# Minibinder design against an unannotated Streptomyces malaysiensis protein

The target was an unannotated protein from Streptomyces malaysiensis, possibly a single domain of it.

Target sequence: MARAAGVSIRSLQDGFKRYVGMSPTEYLRDVRLNRVREDLLSERALSTSIADIAFSWGFTHLGRFAKTYHDRFGELPSETLRR

Starting binder: SQEEVYKEILELVKQLREAVENRDKKAVKELAEKIKEGIKDVKDIIARLLLLQDAEAVRDLDVSKEEDKNVALILVRSMIKEIKESIRKIRASQ

All structures were predicted, and every outcome was computed from them rather than measured.

## Round 1: R48Y and L49F

With R48Y and L49F in helix 3, the binder came out far behind the starting design in the prediction. Binder R48 had made no consistent contact, while L49 had rested against target L28. The variant could not be placed reliably. An aromatic ring may have been too bulky beside L28, but neither substitution was tested alone.

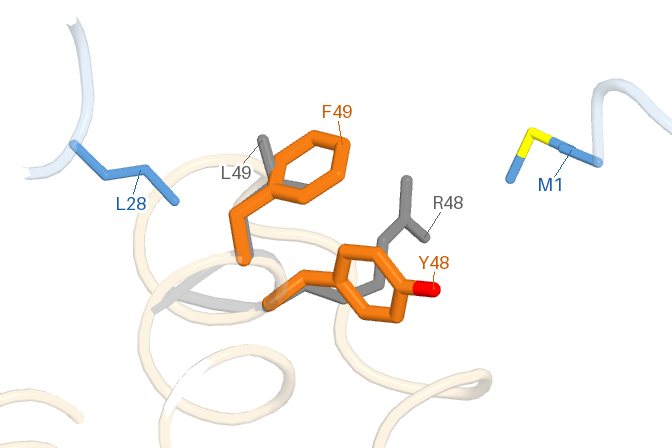
L49F and R48Y near target M1 and L28, overlaid on the earlier pose, with old side chains gray, new ones orange and target residues blue. Dashes in these pictures mark polar contacts in a single prediction; the text follows the consensus of the predictions, so the two can differ.

## Round 2: L49Y and S78F

The pair L49Y and S78F was expected to give a far weaker binder. Tyrosine replaced the leucine against target L28, and phenylalanine removed a helix 4 hydroxyl that had hydrogen-bonded to the backbone of target S56 and G58. No dependable pose emerged, and either ring could have been responsible.

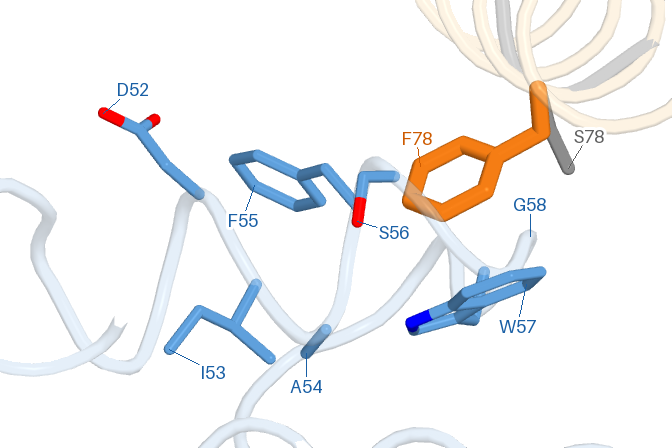
S78F beside target D52 through G58, overlaid on the earlier pose.

## Round 3: V71A and E82R

V71A and E82R, both in helix 4, fell far behind in the prediction. Binder V71 had packed against target T60, and E82 had formed a salt bridge with target R35. Shrinking one and reversing the other's charge plausibly cost both interactions, although the pose was too uncertain to tell.

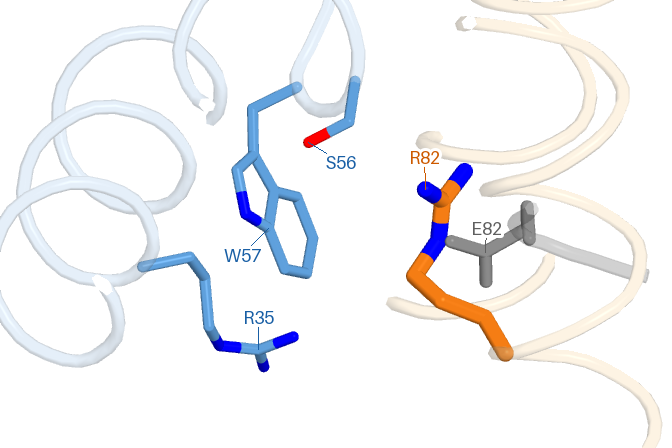
E82R with target R35, S56 and W57.

## Round 4: K40G and R48M

Combining K40G in helix 2 with R48M in helix 3 put the binder ahead in the prediction, and it became the running best. Neither original residue had touched the target consistently. Afterwards G40 only grazed target R3, and M48 still had no regular partner. Shedding two positive charges may have suited this arginine-rich target, but the contacts did not explain the gain.

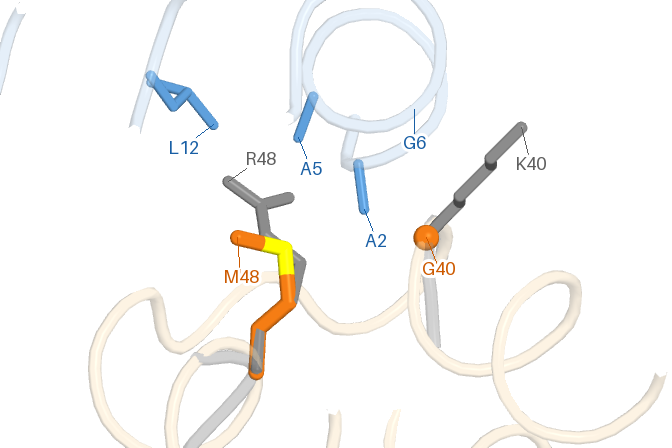
K40G and R48M with target A2, A5, G6 and L12, the old binder overlaid on the new pose.

## Round 5: Q53L

Q53L in helix 3 was expected to be a far weaker binder than the running best. The glutamine had hydrogen-bonded to target R32, which a leucine side chain cannot do. The complex lost its well-defined pose, suggesting that this polar contact helped position the helix.

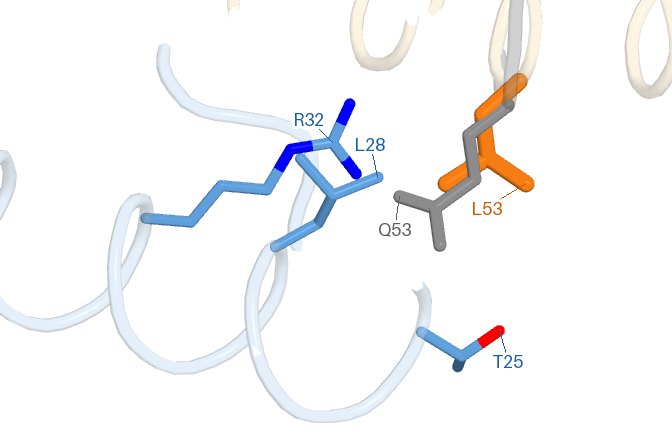
Q53L with target T25, L28 and R32.

## Round 6: Q53I

The prediction placed Q53I far behind. Isoleucine likewise offered no replacement for the hydrogen bond to target R32, and the binder's placement was again uncertain. Two differently shaped hydrophobic residues faring alike pointed to a need for polarity here.

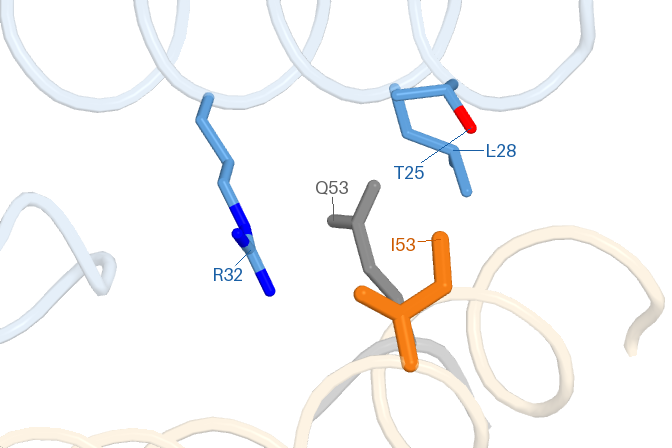
Q53I with target T25, L28 and R32.

## Round 7: K43L and S78M

K43L with S78M came out far behind in the prediction, without a trustworthy pose. Binder K43 lay in a loop and had no lasting target contact, whereas S78 had bonded to the target backbone at S56 and G58. Losing the serine was therefore the likelier cause, though the pairing left this open.

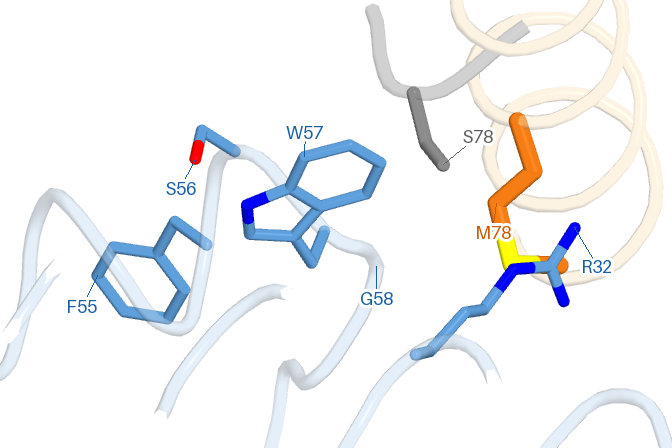
S78M with target R32 and F55 through G58.

## Round 8: I74Y and E82K

A far weaker binder was expected from I74Y and E82K, both in helix 4. The binder adopted a different pose. I74 had lain against target F55 and T60, but Y74 met V31, R35 and W57 instead. K82 lost the salt bridge to target R35 and merely brushed Y27. As in round 3, a positive residue at 82 accompanied a large setback, but again alongside another substitution.

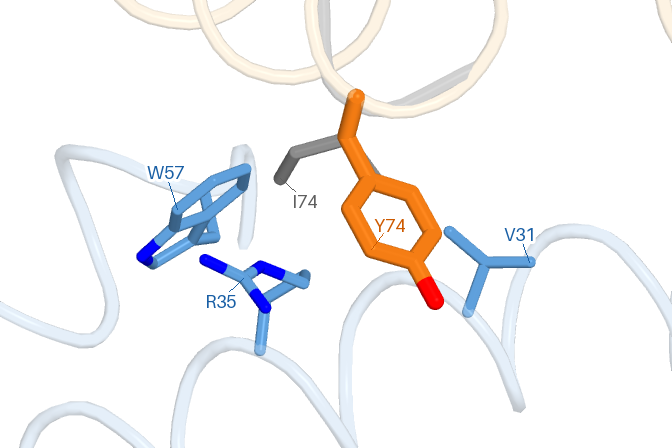
I74Y with target V31, R35 and W57, the old binder overlaid on the new pose.

## Round 9: K81A

K81A in helix 4 came out behind in the prediction. The lysine had formed a salt bridge with target D39, hydrogen-bonded to S56 and packed against S56 and W57. Alanine kept only the W57 contact. Nearby, binder S78 lost its bond to the backbone of target S56, while binder R77 gained a salt bridge, a backbone hydrogen bond and packing with target D52. These gains apparently could not replace the lysine's interactions.

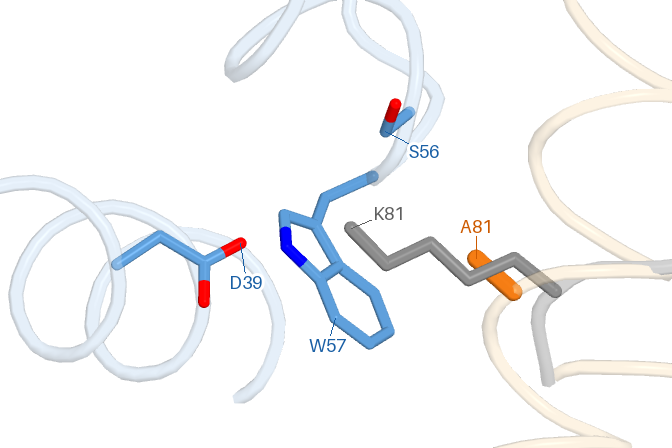
K81A with target D39, S56 and W57.

## Round 10: D41Q and S78Y

Together, D41Q and S78Y were expected to make a far weaker binder. In the running best, D41 in helix 2 had formed a salt bridge with target R3. Glutamine removed that charge, while tyrosine put a large ring where serine had met the target backbone. No reliable pose remained to separate the effects.

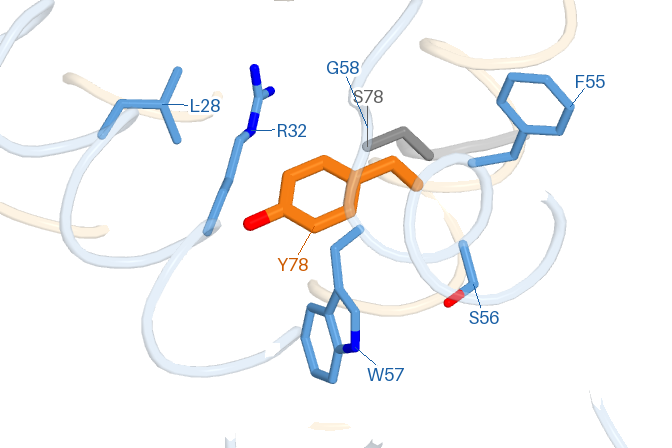
S78Y with target L28, R32 and F55 through G58.

## Round 11: V42E and S78H

The variant carrying V42E and S78H landed far behind in the prediction and could not be placed with confidence. Binder V42, a loop residue, had no regular target partner. Histidine can form hydrogen bonds, but was probably too large to reproduce those of serine with target S56 and G58. V42E may also have contributed.

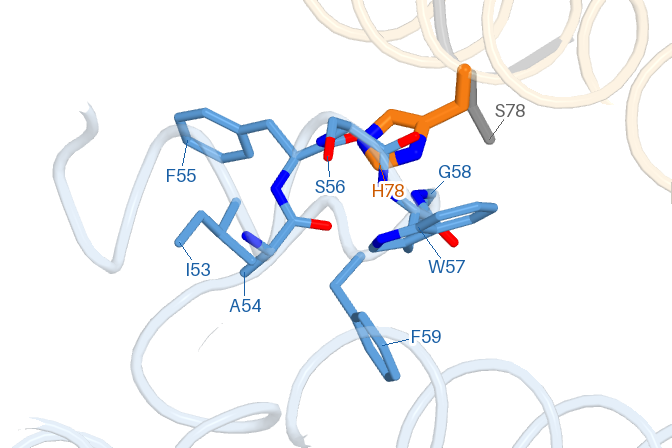
S78H beside target I53 through F59, overlaid on the earlier pose.

## Round 12: S78T

S78T alone was expected to be a far weaker binder. Threonine kept the hydroxyl and added only a methyl group, yet no convincing pose survived. Every replacement for S78 had been larger than serine, which suggested a tight fit against the target backbone around G58. This round isolated the position's sensitivity.

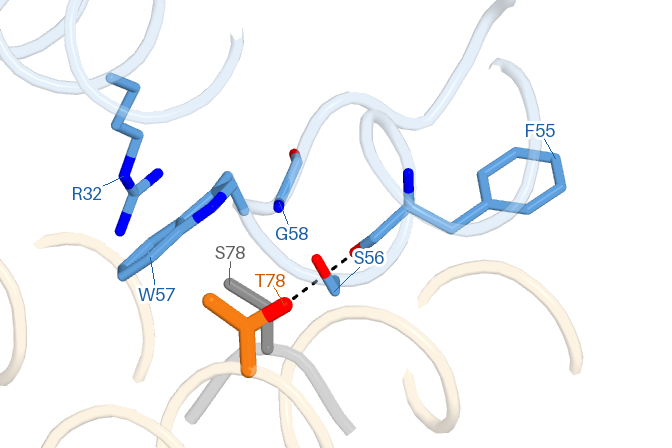
S78T with target R32 and F55 through G58.

## Round 13: K36M and E85R

K36M in helix 2 and E85R in helix 4 came out ahead in the prediction, and both were carried forward. Binder position 36 had no consistent contact before or after. E85 had only skimmed target W57, whereas R85 packed against W57 and R35, despite sharing the latter's charge.

Elsewhere, binder K89 no longer sat near target R35, easing a possible repulsion. As in round 9, binder R77 engaged target D52, and binder S78 lost its bond to S56. Arginine's long side chain may have covered the tryptophan better, but neither substitution could be credited alone.

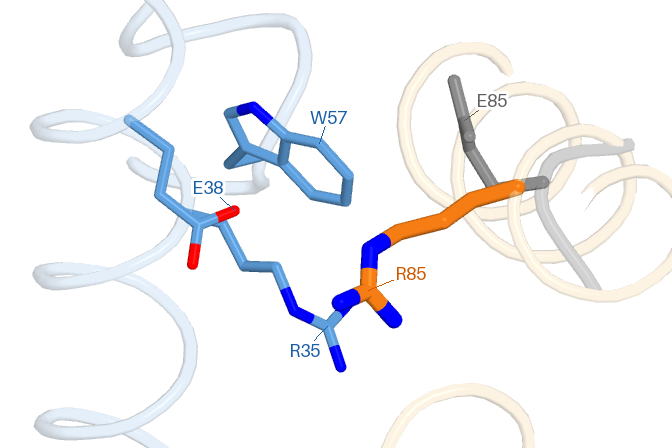
E85R with target R35, E38 and W57.

## Round 14: K81R

The prediction put K81R behind the running best. Arginine retained the salt bridge to target D39, the hydrogen bond to S56 and the packing on W57. However, it no longer packed against S56 and pressed against the positively charged target R44. Taken with K81A, this suggested that lysine supplied the needed charge and reach without that repulsion.

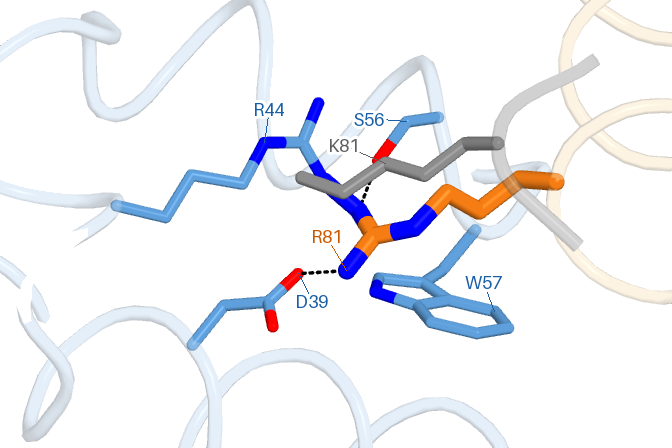
K81R with target D39, R44, S56 and W57.

## Round 15: I46T

I46T in helix 3 was expected to be a stronger binder and became the running best. Threonine preserved isoleucine's packing against target Y27 and V31 and added a hydrogen bond to Y27. Binder L49 also gained contact with target F16, and binder L50 with target V31. The smaller, polar side chain may have let the helix settle closer.

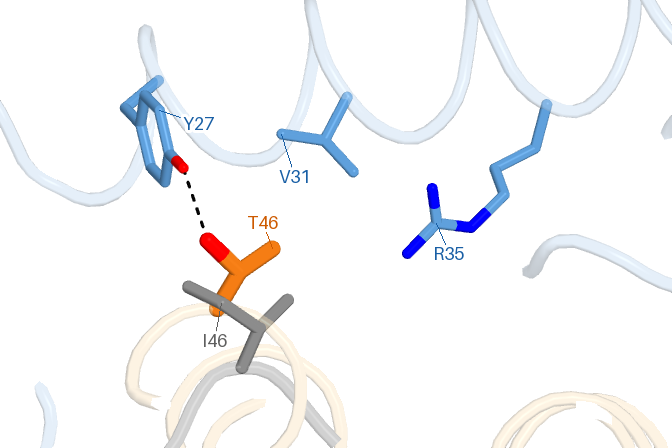
I46T with target Y27, V31 and R35.

## Round 16: D41G

D41G came out about level in the prediction and was not kept. By this stage binder D41 no longer held a steady contact with the target, and glycine made none either. Binder L49 lost its contact with target F16, at no evident cost.

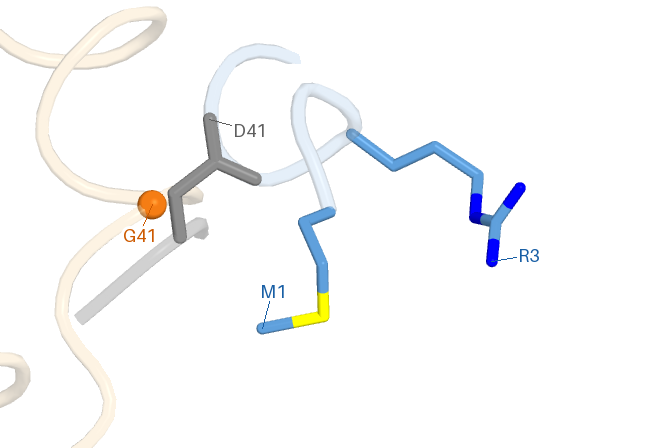
D41G with target M1 and R3.

## Final design

The best design overall came from round 15 and carried K36M, K40G, I46T, R48M and E85R. It had a confidently predicted interface and was expected to be a far stronger binder than the start.

Final binder: SQEEVYKEILELVKQLREAVENRDKKAVKELAEKIMEGIGDVKDITAMLLLLQDAEAVRDLDVSKEEDKNVALILVRSMIKEIKRSIRKIRASQ

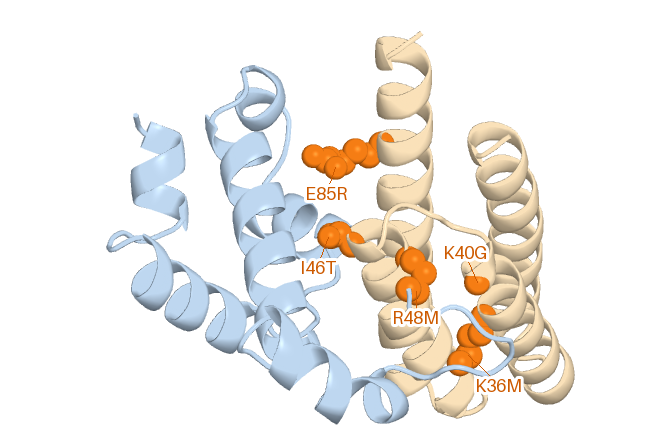
The whole final complex, with the target pale blue, the binder pale orange and side chains that differ from the start as orange spheres.

## What the predictions favored

Binder helices 3 and 4 carried the interface. In helix 3, the predictions favored threonine at 46, which both packed against and hydrogen-bonded to target Y27. Leucines at 49, 50 and 52 together covered target I9, F16, L28 and V31. Target R32 was met by polar partners, glutamine at 53 and aspartate at 54.

In helix 4, binder V71, I74 and L75 provided nonpolar packing around target T60. The predictions favored serine at 78, which in the final design bonded to target R32 and the G58 backbone, and lysine at 81 for target D39, S56 and W57. Glutamate at 82 paired with target R35. Arginine at 85 lay against target W57, though it was only tested with K36M.

The clearest things to avoid were leucine or isoleucine at 53, even a small enlargement at 78, and alanine or arginine at 81. Aromatic residues at 49 or 74, alanine at 71 and positive charge at 82 also looked unfavorable, but only on evidence from paired substitutions.